Designing a minibinder against 4-oxalocrotonate tautomerase

The surface this binder covered on bacterial 4-oxalocrotonate tautomerase had two parts. One was a helix with charged residues toward one end and a nonpolar stretch running into a loop at the other. The second was a neighboring patch of aromatic, proline and arginine side chains. All structures and outcomes here were computed, and none was checked by experiment.

The target sequence: MPTYTVTAPSGRLNAEQKQNLATAITRAHHDITGAPTYFAQVIFVEVQPGNYFVGGAPLAHDQIFIHGQIRAGRSEEDKRKLIEKILLVCSPAAAAPASALWVYLVDLPAAQMAEFGHILPEPGQEAQWSASLPAADRQRMEAVGKTAQ

The starting binder, 66 residues long: QYPVYNMSESQRKELRKLLKEFFGDDSDEILAQLAKFTNDEFAEFIARLKAFKKNGKGSSSDNAIW

Modelled complex:
């Protein structure tokens, strides 16, 4: 955890921008929450012409939607800082002003998430949880984090 | 294409210092992307960045806990 979905009109983001956004979002989440980077995934969804509406009308302005699913238990202050940091790092990465970016966060209880086949720990139990993982799973997680930099 | 905020050499150096502090080695590429914004968009971005820096040392909860 987390999972961020970046939704934009088809063609709005090129491959380089997608790579830069994925890196920027992953780093921003780590910087605010301390979560290891190998937990972060970023998914891009392209919307075909005619399928994006705002205010009941077809989309007529620059628009990118970033939807973050994060583990519950963060303070309201840290969540606001995370949103503000995402706005700051994604704006130049997508060549989009803040007015074109919608950023929503959704809290998920740890018991309702599984990653690498294991239910996530409650806040504060991460060290014990990591130590209880099979060595192969822990090594896989660590290897992903080192290569995903 | 919108005009970029027109800055003196001294102002550009100060901006690059601010961007390097926040974005590190990516600061020159970041500046190139920001140059594509309108003057109002650019000014809002800089204001947001300065506001975040002022408050961006987070609370005492800056630790290894997710």
């Amino acid at each position: 955890m987390p999972t961020y979905t970046v939704t934009a009109p088809s063609g709005r983001l090129n491959a380089e921008q997608k790579q830069n956004l994925a890196t920027a979002i992953t780093r921003a989440h780590h910087d605010i929450t301390g979560a290891p980077t190998y937990f972060a995934q970023v998914i891009f969804v392209e919307v075909q012409p005619g399928n994006y509406f705002v205010g009941g009308a077809p989309l007529a302005h620059d628009q990118i939607f970033i939807h973050g699913q994060i583990r519950a238990g963060r303070s309201e202050e840290d969540k606001r800082k995370l949103i503000e940091k995402i706005l700051l790092v994604c704006s130049p990465a997508a060549a989009a002003p803040a007015s074109a970016l919608w950023v929503y966060l959704v809290d998920l209880p740890a018991a309702q998430m599984a990653e690498f086949g294991h239910i996530l720990p409650e806040p504060g139990q991460e060290a014990q949880w990591s130590a209880s993982l099979p060595a192969a799973d822990r090594q896989r997680m660590e290897a992903v984090g080192k290569t995903a930099q | 294409q919108y005009p970029v905020y027109n800055m003196s050499e001294s102002q550009r150096k100060e901006l690059r210092k601010l961007l390097k502090e926040f974005f590190g080695d990516d600061s020159d590429e970041i500046l190139a992307q920001l140059a594509k914004f309108t003057n109002d968009e650019f000014a809002e971005f800089i204001a947001r960045l300065k506001a975040f820096k002022k408050n961006g040392k987070g609370s005492s909860s800056d630790n290894a806990i997710w």

At the start, the binder's F22, F45, L49 and F52 gathered around target L88, while its I30, Q33 and F45 met target P92. Binder F37 lay against the target's A95–P97 loop, and binder R48 formed a salt bridge with target E84. At the tip of the binder's tail, W66 reached the second patch, including target P36, F39, R71 and W129. Each round edited the best design so far, called the parent.

Round 1 made the edits L49Y, K57E and A64N, and predicted affinity fell sharply. Position 49, in the binder's third helix, still rested on target L88, but the faint contacts of K57 with target K81 and A64 with target G34 disappeared. Binder F22 and F23 gained contacts, while F37 lost target P97, F45 lost target S91 and Q33 lost target P92. The larger tyrosine may have disturbed the fit, though it was not tested alone.

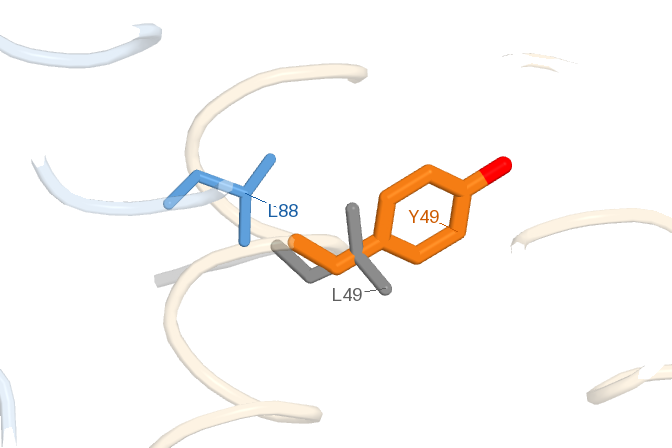
L49Y beside target L88, with the old side chain in gray, the new one in orange and the target's residues in blue. Throughout, dashed lines are the polar contacts of just the one model drawn; the discussion ignores those that don't recur across predictions.

Round 2 tried F22M, F37K and F45L. Predicted affinity was much lower, and the binder could no longer be placed reliably. The three phenylalanines had covered the target's nonpolar stretch from L88 to P97. Methionine and leucine lack their broad, flat faces, and lysine brings a charge to a surface of alanine and proline, so any of these edits could have contributed.

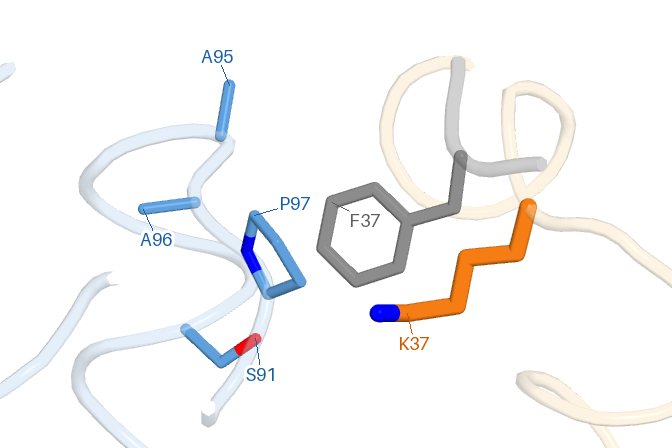
F37K near target S91, A95, A96 and P97, with the variant overlaid on the parent's pose.

With F22Y and E41Q in round 3, predicted affinity decreased steeply. In the binder's first helix, F22 had packed against target L88, whereas the tyrosine only grazed target K85. Q41 kept just a trace of the glutamate's contact with target P97, and the F37 and F45 contacts lost in round 1 went missing again. A hydroxyl may be awkward in the nonpolar cluster around position 22.

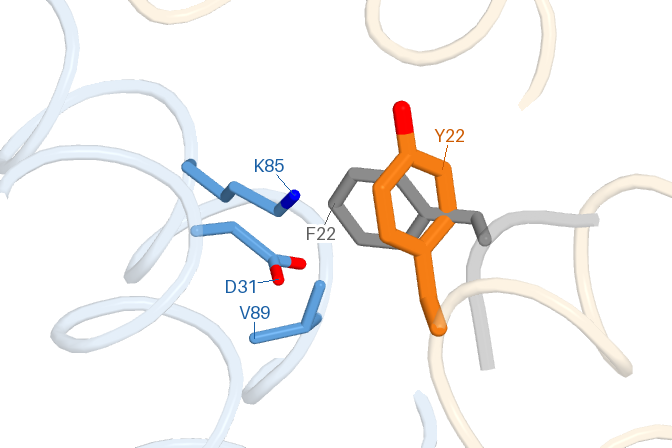
F22Y near target D31, K85 and V89, with the parent overlaid on the variant's pose.

Round 4 combined F37M, L49W and A64I, which gave far lower predicted affinity and no dependable binding pose. All three replacements were hydrophobic, so greasiness alone was not enough. Methionine may have covered the target's A95–P97 loop less well than a ring, or tryptophan may have crowded the space beside target L88.

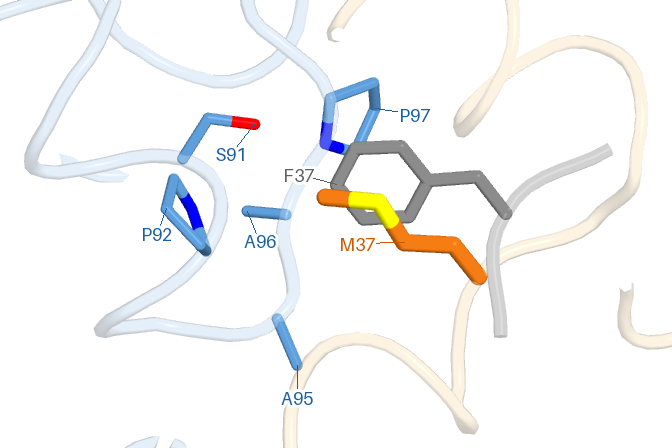
F37M beside target S91, P92, A95, A96 and P97.

Q33E and F52Y followed in round 5, and predicted affinity dropped a long way. Binder F52 had lain across target K81, E84, K85 and L88. The tyrosine instead packed against target R80 and E84 and hydrogen-bonded to the latter, while E33 moved from target P92 to L88. The whole binder shifted, taking its F22 off target L88 and its F23 off target V89. The new hydrogen bond apparently could not make up for the displaced packing.

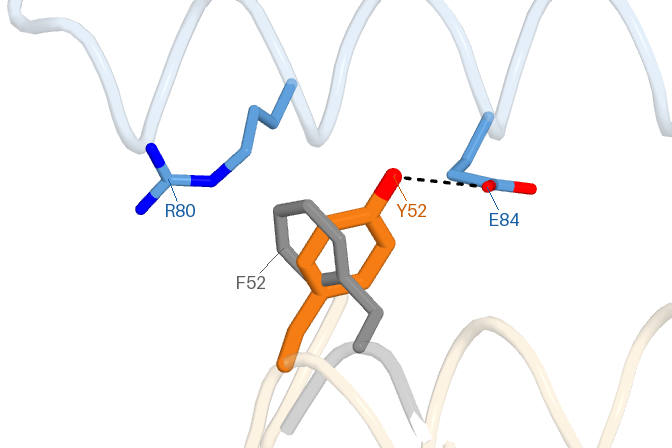
F52Y with target R80 and E84, the parent overlaid on the variant's pose.

Round 6 introduced F22I, R48W and F52Q. The variant's predicted affinity was far below the parent's, and its position on the target was uncertain. Two rings that had flanked target L88 were gone, and tryptophan could not reproduce the arginine's salt bridge to target E84. Both kinds of loss probably mattered, but they could not be separated.

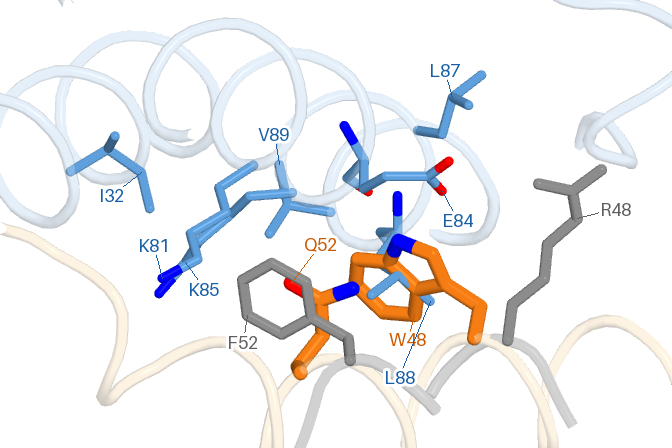
R48W and F52Q near target K81, E84, K85 and L88, with the variant overlaid on the parent's pose.

In round 7, E41F, S61K and I65E lowered predicted affinity greatly, leaving no trustworthy model of the complex. Binder E41 had touched target P97, S61 had no consistent partner, and I65 had made a backbone hydrogen bond to target R74. Such a bond needs no particular side chain, so the old contacts did not readily explain the result.

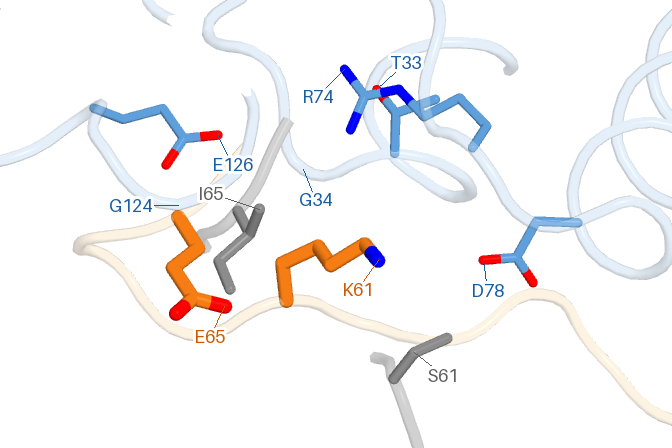
I65E and S61K near target T33, G34, R74, D78 and E126.

Round 8 brought together E29D, L49Y and F52L. Again predicted affinity was much lower, with no reliable placement. Binder E29, in the second helix, had sat near the like-charged target E16, and aspartate kept that charge. The other edits enlarged one neighbor of target L88 and shrank another, which plausibly spoiled the fit there.

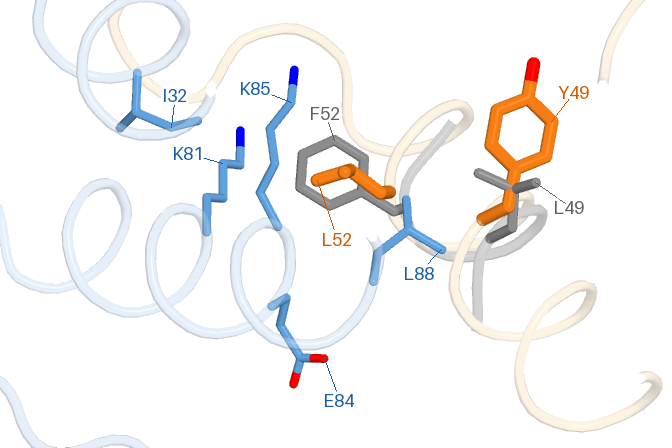
F52L and L49Y around target I32, K81, E84, K85 and L88.

The edits in round 9 were I30V, F37Q and R48K, and they brought a large decrease in predicted affinity. No clear pose emerged. Valine trimmed a contact with target P92, and lysine kept the charge facing target E84 but with less reach. The biggest chemical change was putting a polar glutamine against the target's A95–P97 loop, making it a reasonable suspect.

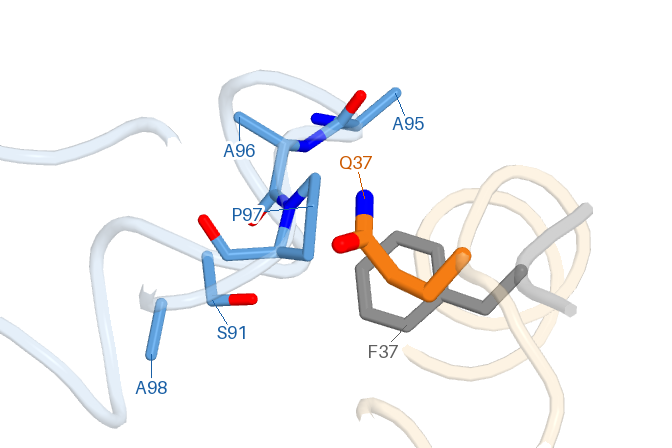
F37Q near target S91 and A95 through A98, with the variant overlaid on the parent's pose.

Round 10 tested E41R, R48H and F52Y, and predicted affinity came out far lower. The binder's location was again unresolved. These edits, all in the third helix, reversed a charge beside target P97, swapped the partner of target E84 for a shorter, mostly neutral residue, and repeated the tyrosine from round 5. No single one could be blamed.

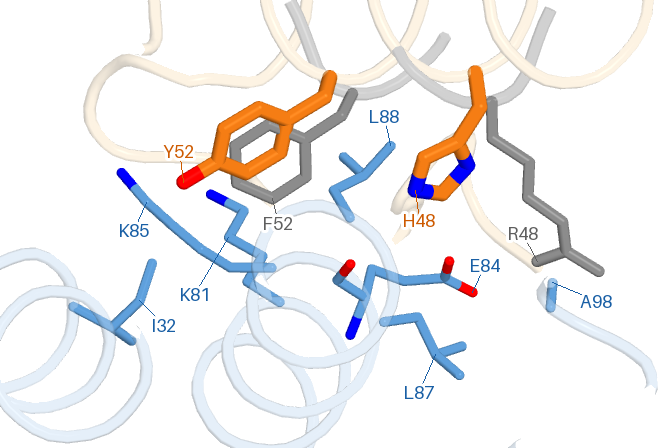
F52Y and R48H near target K81, E84, L88 and A98, with the variant overlaid on the parent's pose.

F22L and Q33A made up round 11. Predicted affinity decreased heavily. The local contacts looked sound, since L22 held target L88 and added V89, while A33 stayed on target P92. Farther away, however, binder F37 lost target P97 and F45 lost target S91, as in rounds 1 and 3. That recurring pattern suggested the binder had loosened at this end of the target helix.

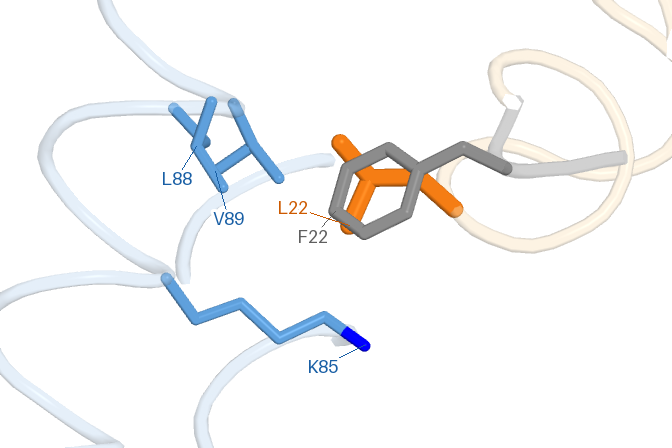
F22L beside target K85, L88 and V89.

Round 12 applied I30A, R48L and W66R, after which predicted affinity was far lower and the pose was in doubt. Alanine offered less bulk at target P92, and leucine could not pair with target E84. Binder W66 had nestled among target A35, P36, F39, R71, P121, E126 and W129. Replacing that broad ring with a positive charge near target R71 may have been especially costly.

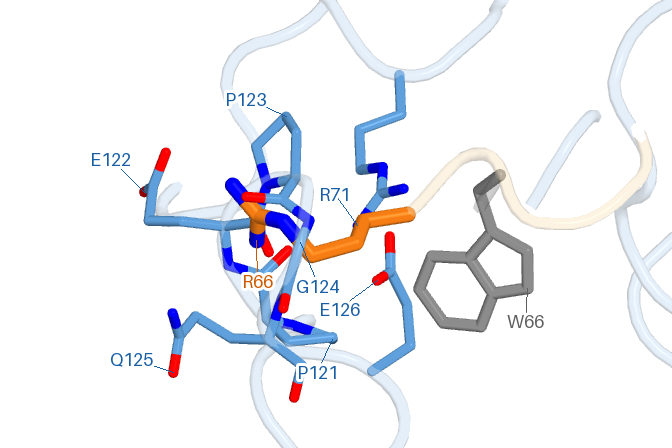
W66R near target R71 and P121 through E126, with the variant overlaid on the parent's pose.

In round 13, F45L and F52L sent predicted affinity sharply lower, without a credible pose. The two rings had together spanned the target helix from K81 to P92. Leucine is hydrophobic and comfortable in a helix, so the result pointed to a need for aromatic size or shape at one or both positions.

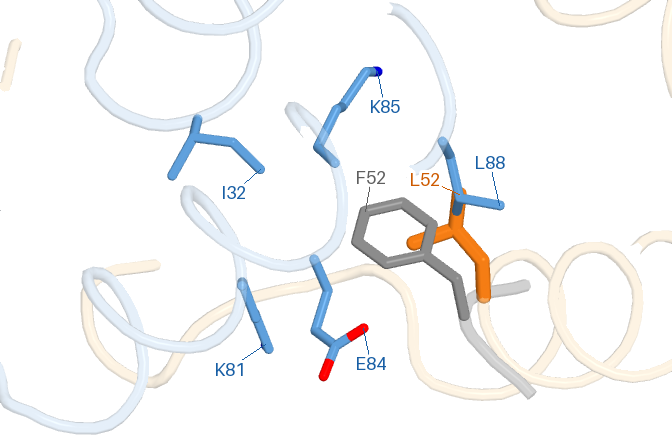
F52L near target I32, K81, E84, K85 and L88, with the variant overlaid on the parent's pose.

Round 14 paired Q33V with E44D, and predicted affinity increased. In the second helix, Q33 had rested on target P92, and valine kept that contact while adding target A95. A compact nonpolar side chain plausibly suited this proline and alanine surface. D44 brushed target A98, where E44 had made no lasting contact, so it may also have helped. This variant replaced the starting design as the parent.

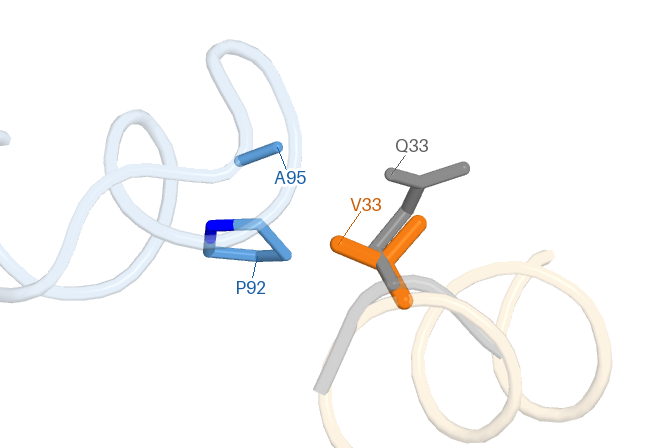
Q33V beside target P92 and A95.

Round 15 added L49R, S60E and I65Y to the new parent. Predicted affinity was much lower, and the binder had no well-defined placement. Arginine put a charge where leucine had packed against target L88. In the tail, glutamate replaced a serine that had skimmed the acidic target D31, and tyrosine added bulk near target R74. Any of these could have interfered, and the parent was kept.

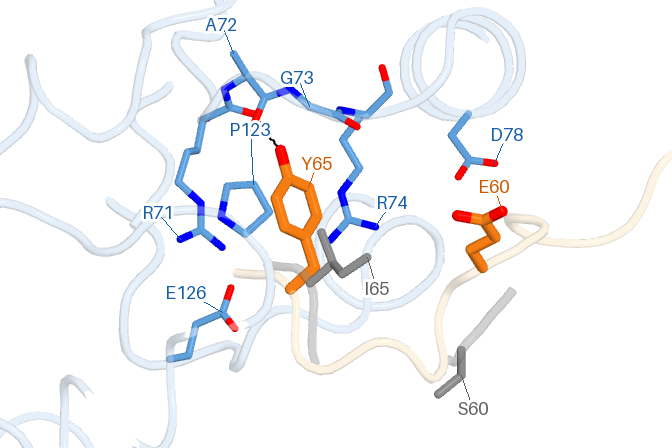
I65Y and S60E near target R71, R74, D78 and E126.

Round 16 made V4M, I30A and F45Y, and predicted affinity was higher than the parent's. Y45 preserved the phenylalanine's packing on target L88, S91 and P92 and added a hydrogen bond to the backbone of target L88. A30 still touched target P92, and binder L34 now joined it, perhaps using the freed space. Binder F22 took over target V89 from F23, while position 4 remained without a regular target contact. The hydrogen bond was an appealing explanation, but the edits were never separated. All three were kept.

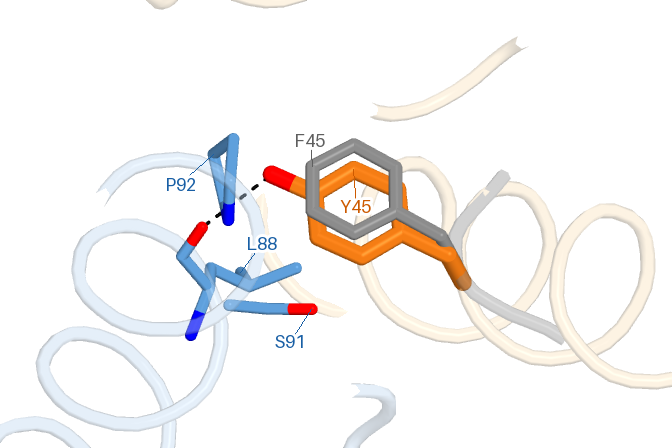
F45Y beside target L88, S91 and P92.

That variant was the best design overall, carrying V4M, I30A, Q33V, E44D and F45Y. Its interface was predicted with confidence, and its predicted affinity was higher than that of the start.

The final sequence: QYPMYNMSESQRKELRKLLKEFFGDDSDEALAVLAKFTNDEFADYIARLKAFKKNGKGSSSDNAIW

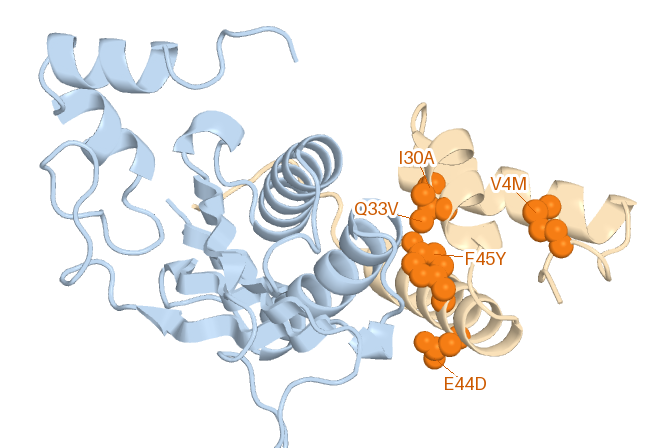
The final complex, with the target in pale blue, the binder in pale orange and the side chains that differ from the start as orange spheres.

For this target, the predictions favored a close-fitting, largely aromatic face over L88, P92 and the following loop. On the binder, that meant phenylalanine at 22, 37 and 52, leucine at 49, and a ring at 45, where tyrosine could also reach the target's backbone. Alanine at 30, valine at 33 and leucine at 34 fitted around target P92, and W66 filled the second patch. Arginine at 48 was worth keeping, although in the final model it packed against target A98 without its earlier salt bridge. Binder D26 formed one with target R27 instead.

The predictions argued against trading the rings for aliphatic or polar side chains, putting bulk or charge at binder position 49, and adding a hydroxyl at 22 or 52. Because edits always came in groups, these are tendencies rather than verdicts on single residues. The favored designs kept the aromatic face and adjusted the fit around target P92.